# Design review: a minibinder against XisI

Target, the XisI protein from the Terrabacteria group (possibly one domain of it): MDKLKQYQKVIRQVLTDYAKFLESSPDANYKVAMLFDDEHGQYAVRRIGTWEKKRFRYTDIHISLVDGKIWIEEDMTEDGIATALLEQGIPKSDIVLGFQPLYVREQMEFAVA

Starting binder, 69 residues: MFNKYFEKMVKADSAEEMIKYYDEALEDVIKFIKESKNMDPDERTKLLLKGNSALSKMRQHYKYWLEDQ

Backbone model:
């Protein structure tokens, strides 16, 4: 399996597991949406609902797969979704913490870009 | 370790307070990076990722708070 297809598979599995975790809440007032686009390398897990006549729409995870690197654009998970990616054998050098400014990314052990 | 800033932000009533708490959290993450170089690498990575997640939660909270004003 080439690297691109391997990373797509890992991303889809990791995000699916997290979506199932969110769906397991017995009193959830939201629906979970998984938005997977392998063609454009875009992957998201969202919670969408209505609370007291107000809509809410959280992006719990947003990942972009670009040039063999996994960009974490949004991450509301408690442990950081990169933890699950590392556990699946993806090296830190292929993960970018994309919402951090460049000067922070240069100091971390993850990829800069 | 870093969730205390998000908990403060959720209780804040102004943009100025929320920006202050975000800046404090970011400074604390940067301080951790500088001070943890001798920490076990796996433990250091786990804590950095928790900090990264806390900052992401704070940014999203602020965005939605602005929309509700």
């Amino acid at each position: 399996m080439d690297k691109l297809k391997q990373y797509q598979k890992v991303i889809r599995q990791v995000l699916t597991d997290y979506a199932k975790f969110l769906e397991s809440s017995p009193d959830a007032n939201y629906k979970v949406a998984m938005l997977f686009d392998d063609e454009h390398g875009q992957y998201a897990v969202r919670r969408i609902g209505t609370w007291e006549k107000k809509r809410f729409r959280y992006t719990d995870i947003h990942i972009s797969l670009v040039d063999g690197k996994i960009w974490i654009e949004e991450d509301m998970t408690e442990d950081g979704i990169a933890t699950a990616l590392l556990e699946q054998g993806i090296p830190k050098s292929d993960i970018v913490l994309g919402f951090q400014p460049l000067y922070v990314r240069e100091q971390m052990e993850f990829a800069v870009a | 370790m870093f969730n205390k800033y998000f908990e403060k932000m959720v209780k804040a009533d102004s943009a100025e307070e929320m920006i202050k708490y975000y800046d404090e959290a970011l400074e604390d993450v940067i301080k951790f990076i500088k001070e943890s170089k001798n920490m076990d690498p796996d433990e250091r990575t786990k804590l950095l990722l928790k900090g990264n997640s806390a900052l992401s939660k704070m940014r999203q909270h602020y965005k939605y708070w602005l929309e509700d004003q």

The binder's third helix lay across a site of strands, loops and helices. The target offered a largely acidic stretch from Glu74 to Asp79, a hydrophobic surface including Ala82, Leu97, Phe99 and Phe110, and polar partners in Lys92, Gln100 and Glu109. The binder's second helix reached target Gln107 and Met108.

All structures and binding changes here were computed, not measured. Each mutant was compared with the reference, the best design up to that point.

## 1. Leu49 to Ile and Gln60 to Ile

Once these replacements were introduced, the predicted interaction weakened. In the third helix, binder Leu49 had touched target Ala82, Thr83, Leu97 and Phe110; Ile traded Thr83 and Leu97 for Gly80. Binder Gln60 had hydrogen-bonded to target Glu74 and the Thr59 backbone, whereas nonpolar Ile only rested against Met76. Either replacement could have been responsible.

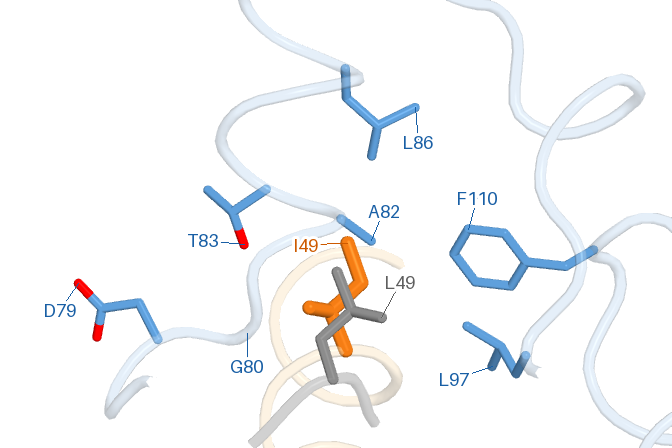
Binder Leu49 to Ile near target Ala82, Leu97 and Phe110, with the old side chain gray, the new one orange and target residues blue. The close-ups each come from a single predicted structure, whose polar contacts are dashed; the text goes by what most predictions agree on, which may be fewer bonds.

## 2. Ile30 to Leu

This mutant showed enhanced predicted binding and became the reference. In the second helix, binder Ile30 had only grazed target Tyr103 and Val104, while Leu settled against Val104. Its branch lies farther from the backbone, which may have suited that reach. Binder Leu55 also gained contact with target Phe99, and binder Arg59 a salt bridge to target Glu74.

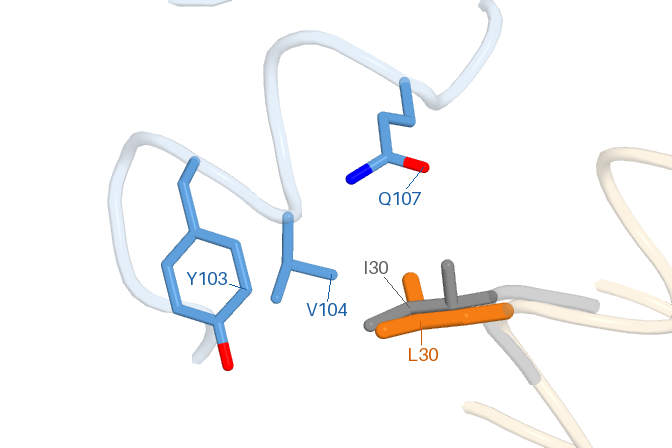
Binder Ile30 to Leu beside target Tyr103, Val104 and Gln107.

## 3. Leu49 to Ile and Asn52 to Ala

With both replacements made, modelled recognition of the target deteriorated. Binder Ile49 again exchanged target Thr83 and Leu97 for Gly80. One helical turn along, binder Asn52 had touched target Leu97 and hydrogen-bonded to Gln100; Ala lost Leu97 and could bond to Gln100 only through its backbone. The pair was dropped.

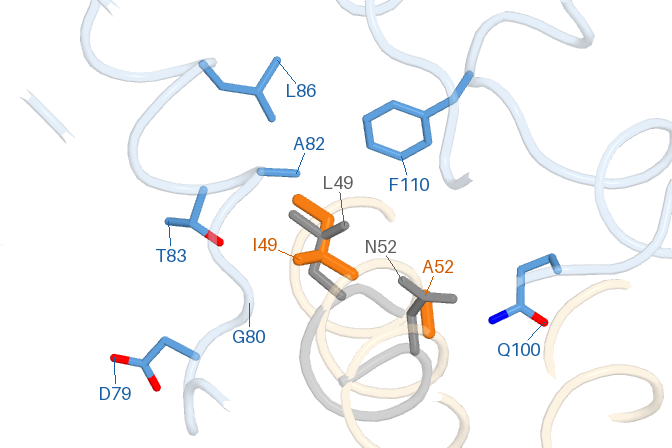
Binder Leu49 to Ile and Asn52 to Ala with target Ala82, Gln100 and Phe110.

## 4. Leu49 to Ile

Introduced alone, this replacement weakened the predicted interaction. Binder Ile49 kept target Ala82 and Phe110 and gained Gly80, but left Thr83 and Leu97. With no other contacts changing, Leu appeared to fill the hydrophobic surface better in this particular reference, and it stayed.

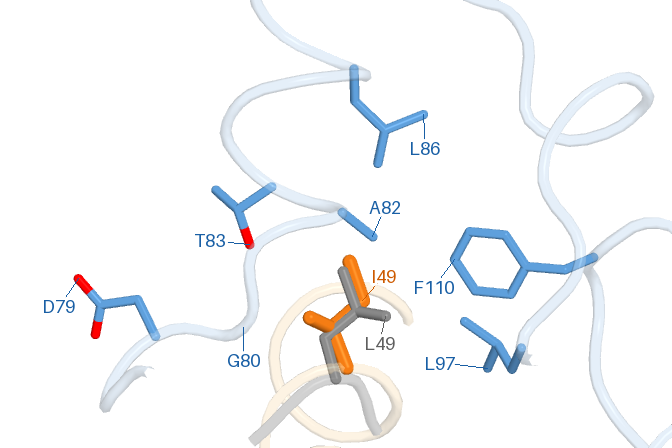
Binder Leu49 to Ile among target Gly80, Ala82, Thr83, Leu97 and Phe110.

## 5. Tyr21 to Leu

Predicted binding was roughly preserved. Neither side chain at this second-helix position made lasting contact with the target, which probably explained the tolerance. Binder Lys50 lost some contact with target Asp79, and the reference was kept.

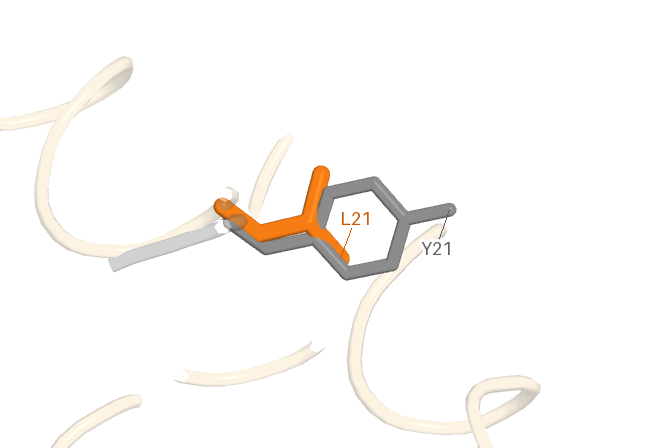
Binder Tyr21 to Leu, with no target residue close enough to be drawn.

## 6. Asn52 to Glu

Modelled recognition deteriorated sharply. Binder Glu52 retained the Leu97 contact and Gln100 hydrogen bond on the target, and also reached Phe99 and Met108. The wider contact, however, put a negative charge among hydrophobic groups, where shedding water is probably costly. Binder Ser53 also lost its bond to the target's Asp75 backbone. Asn was retained.

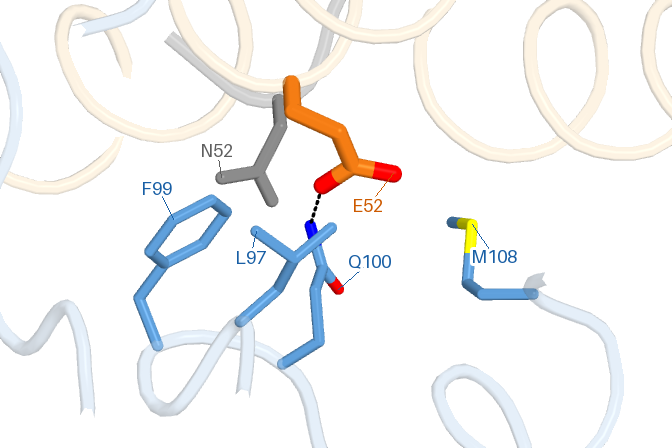
Binder Asn52 to Glu among target Leu97, Phe99, Gln100 and Met108.

## 7. Asn52 to Ala

Once Ala was introduced alone, the predicted interaction weakened greatly. It touched target Phe99 and Gln100 and bonded to Gln100 through its backbone, but lost Leu97. Together with the Glu result, this suggested a need for a compact, neutral amide, so Asn stayed. The contacts did not explain why the loss had been milder alongside binder Ile49.

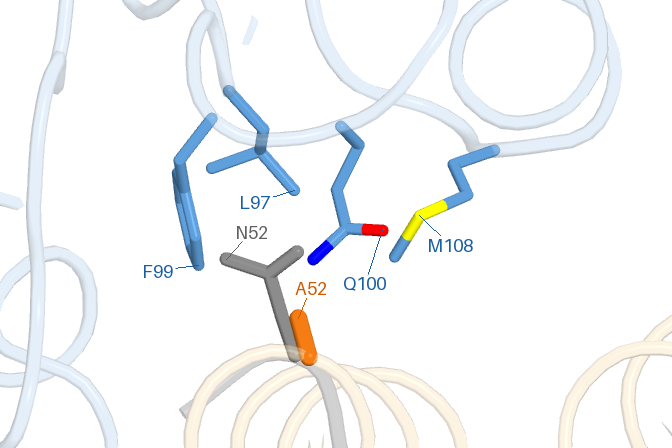
Binder Asn52 to Ala beside target Leu97, Phe99 and Gln100.

## 8. Asn3 to Glu and Thr45 to Leu

This mutant showed greatly diminished predicted binding and was discarded. In the first helix, binder Asn3 had hydrogen-bonded to target Glu78; Glu made no stable contact, possibly through charge repulsion. In the third, binder Leu45 still touched target Lys92 and Phe110 but lacked the hydroxyl Thr could offer Lys92. The two effects could not be separated.

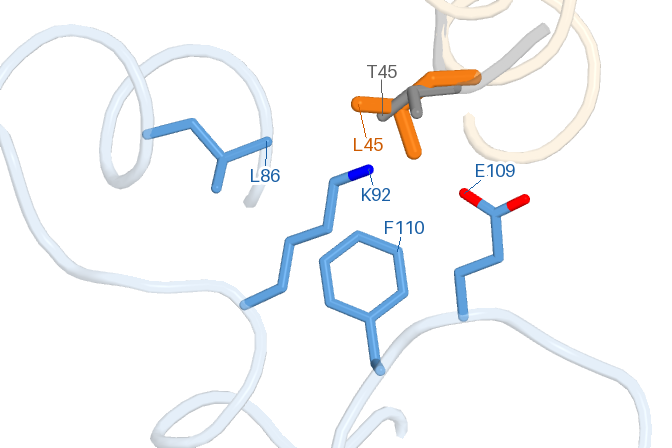
Binder Thr45 to Leu near target Lys92, Glu109 and Phe110.

## 9. Leu48 to Ile and Arg59 to Gln

Modelled recognition improved, and both third-helix replacements entered the reference. Binder Leu48 had rested against target Met108, while Ile only brushed Met108 and Phe110. Binder Gln59 kept contact with target Phe99 but gave up Arg's salt bridge to Glu74.

These local losses did not explain the gain. The second helix may have seated better, since binder Val29 now met target Met108 and binder Leu30 met target Gln107. Neither replacement could be credited alone.

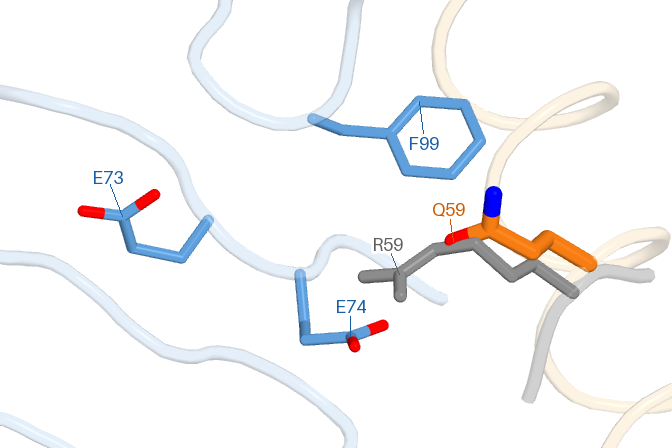
Binder Arg59 to Gln beside target Glu73, Glu74 and Phe99.

## 10. Leu30 to Ser

Once Ser was introduced, the predicted interaction became much weaker. Binder Leu30 had leaned against target Gln107, but Ser only skimmed Tyr103, Val104 and Gln107. Binder Val29 also left target Met108. A small, polar side chain seemed unable to support the second helix here, and Leu stayed.

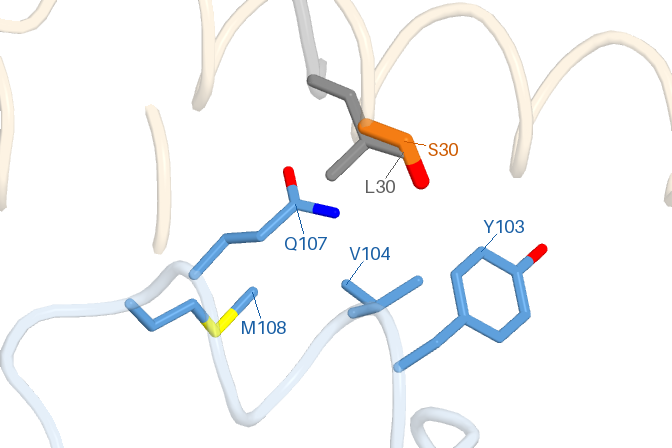
Binder Leu30 to Ser facing target Tyr103, Val104, Gln107 and Met108.

## 11. Ser53 to Thr and Lys57 to Arg

Predicted binding was essentially preserved, leaving the reference unchanged. In the third helix, binder Thr53 kept Ser's hydrogen bonds to the backbone of target Asp75 and Thr77 and added contact with Thr77, Glu78 and Gly80. Binder Arg57 lay against target Met76 as Lys had. Conserving the hydroxyl and the long basic side chain probably explained the tolerance.

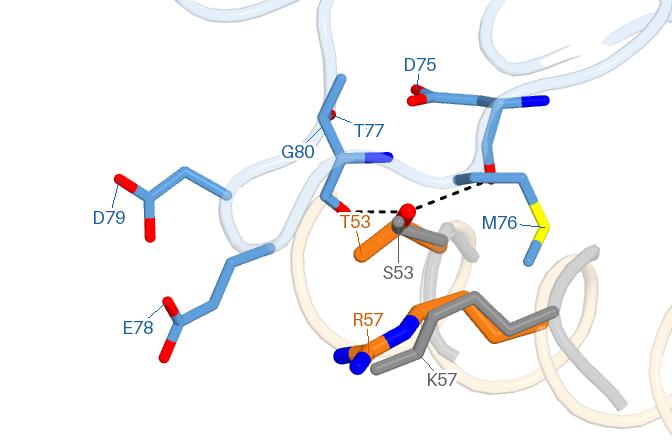
Binder Ser53 to Thr and Lys57 to Arg along target Asp75 to Gly80.

## 12. Leu55 to His

Modelled recognition continued about unaltered. Like Leu, His at this third-helix position touched target Phe99, and its polar ring added a hydrogen bond to Gln100. Binder Val29 and Asn52 lost contact with target Met108, perhaps offsetting that bond. The replacement was not carried forward.

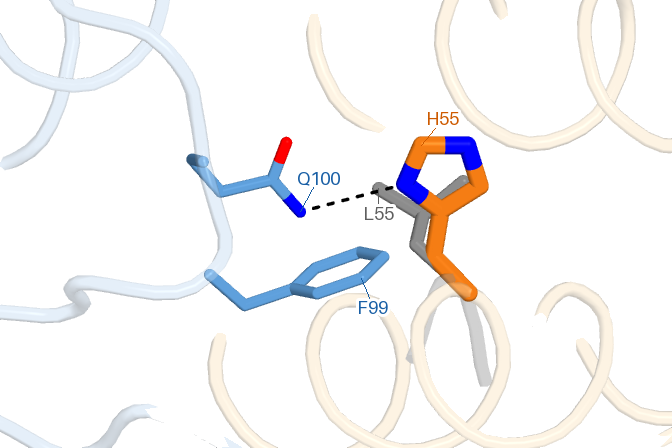
Binder Leu55 to His beside target Phe99 and Gln100.

## 13. Leu49 to Ile

This time the predicted interaction strengthened, and the mutant became the reference. Binder Ile49 made the same exchange as before, target Thr83 and Leu97 for Gly80, so its own contacts did not explain the reversal.

The background now held binder Ile48 and Gln59, which may have let the helices settle differently. Binder Tyr22 gained a hydrogen bond to target Gln100, while binder Leu30 and Thr45 gained contact with target Met108 and Lys92, respectively.

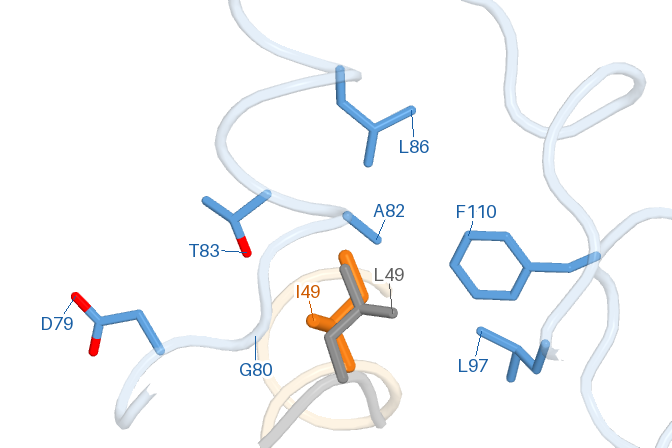
Binder Leu49 to Ile among target Gly80, Ala82, Thr83, Leu97 and Phe110.

## 14. Leu30 to Met and Ser53 to Thr

This mutant roughly preserved predicted binding and was not adopted. Binder Met30, long and hydrophobic, kept Leu's contacts with target Gln107 and Met108 and added Val104. Binder Thr53 touched target Gly80 but lost Ser's bond to the Thr77 backbone. Both may have been neutral, or a gain may have cancelled a loss.

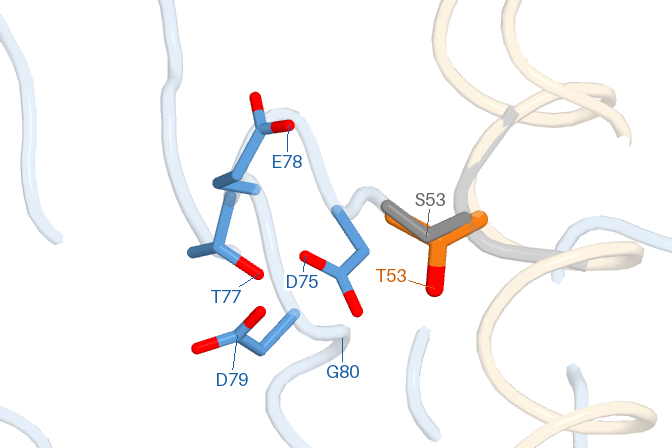
Binder Ser53 to Thr near target Asp75, Thr77 and Gly80.

## 15. Arg44 to Gln

Modelled recognition deteriorated markedly, so Arg stayed. Early in the third helix, binder Arg44 had formed a salt bridge with target Glu109, which the shorter, neutral Gln hardly reached. Binder Thr45 gained a hydrogen bond to target Glu109, apparently a poor substitute for the charge pair. Binder Val29 and Leu30 also lost target Met108.

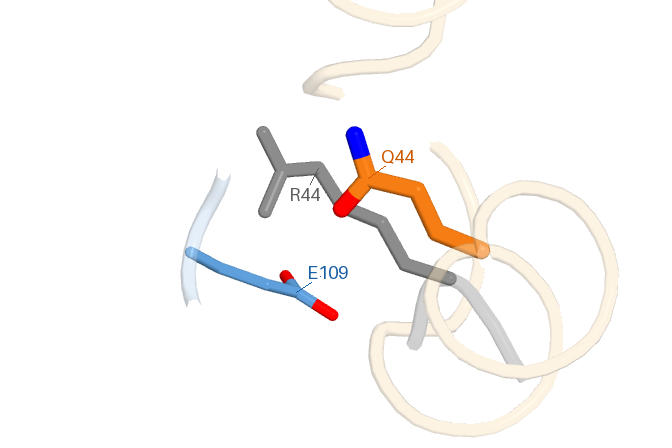
Binder Arg44 to Gln beside target Glu109.

## 16. Leu55 to Tyr

Once Tyr was introduced, the predicted interaction weakened greatly, and Leu was kept. Binder Leu55 had only grazed target Gln100 in this reference, whereas Tyr pressed against Phe99 and Gln100. Binder Tyr22 lost its bond to target Gln100, and binder Val29 and Leu30 lost target Met108. The ring, larger than the His tolerated earlier, may have displaced the second helix.

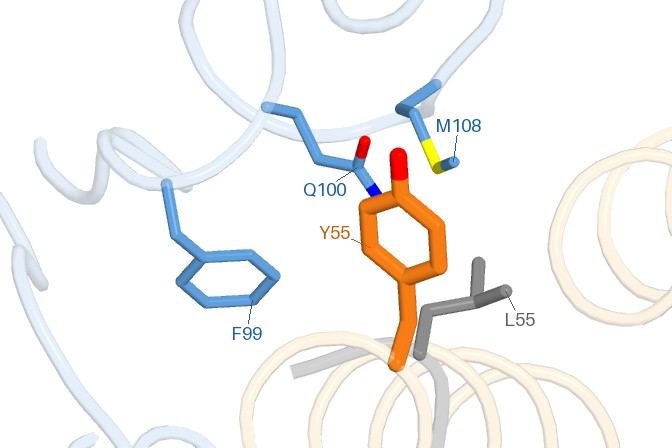
Binder Leu55 to Tyr near target Phe99, Gln100 and Met108.

## The resulting design

The best design was mutant 13, carrying Ile30 to Leu, Leu48 to Ile, Leu49 to Ile and Arg59 to Gln. Its interface was modelled with confidence, and its predicted binding was far better than the starting binder's.

Final sequence: MFNKYFEKMVKADSAEEMIKYYDEALEDVLKFIKESKNMDPDERTKLIIKGNSALSKMQQHYKYWLEDQ

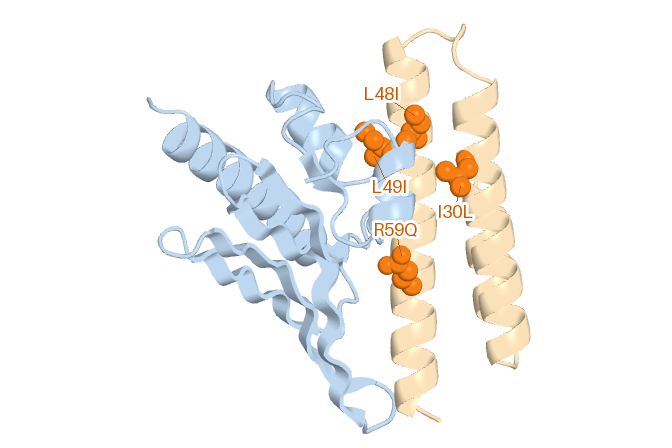
The whole final complex, with the target pale blue, the binder pale orange and side chains that differ from the start as orange spheres.

## What this target wants from a binder

The predictions favored a third helix anchored by Arg44 against target Glu109 and by a neutral Asn52 between target Leu97, Phe99 and Gln100. Binder position 49 suited an aliphatic side chain against target Ala82 and Phe110, with Ile preferred only after Ile48 and Gln59 arrived together. On the second helix, they favored Leu30 against target Gln107 and Met108, with Met a possible alternative.

Other contacts persisted but were not tested singly. Binder Ser53 and Ser56 bonded to the target backbone at Thr77 and Asp75, binder Thr45 bonded to target Lys92, and binder Lys50 paired with target Asp79.

The predictions argued against Ser at binder position 30, Gln at 44, Glu or Ala at 52, and Tyr at 55. They also disfavored two paired changes that removed hydrogen bonds: Glu3 with Leu45, and Ile60 with Ile49. Extra local contact was no guarantee of improvement, and the models favored judging each replacement by how both contacting helices sat against the target.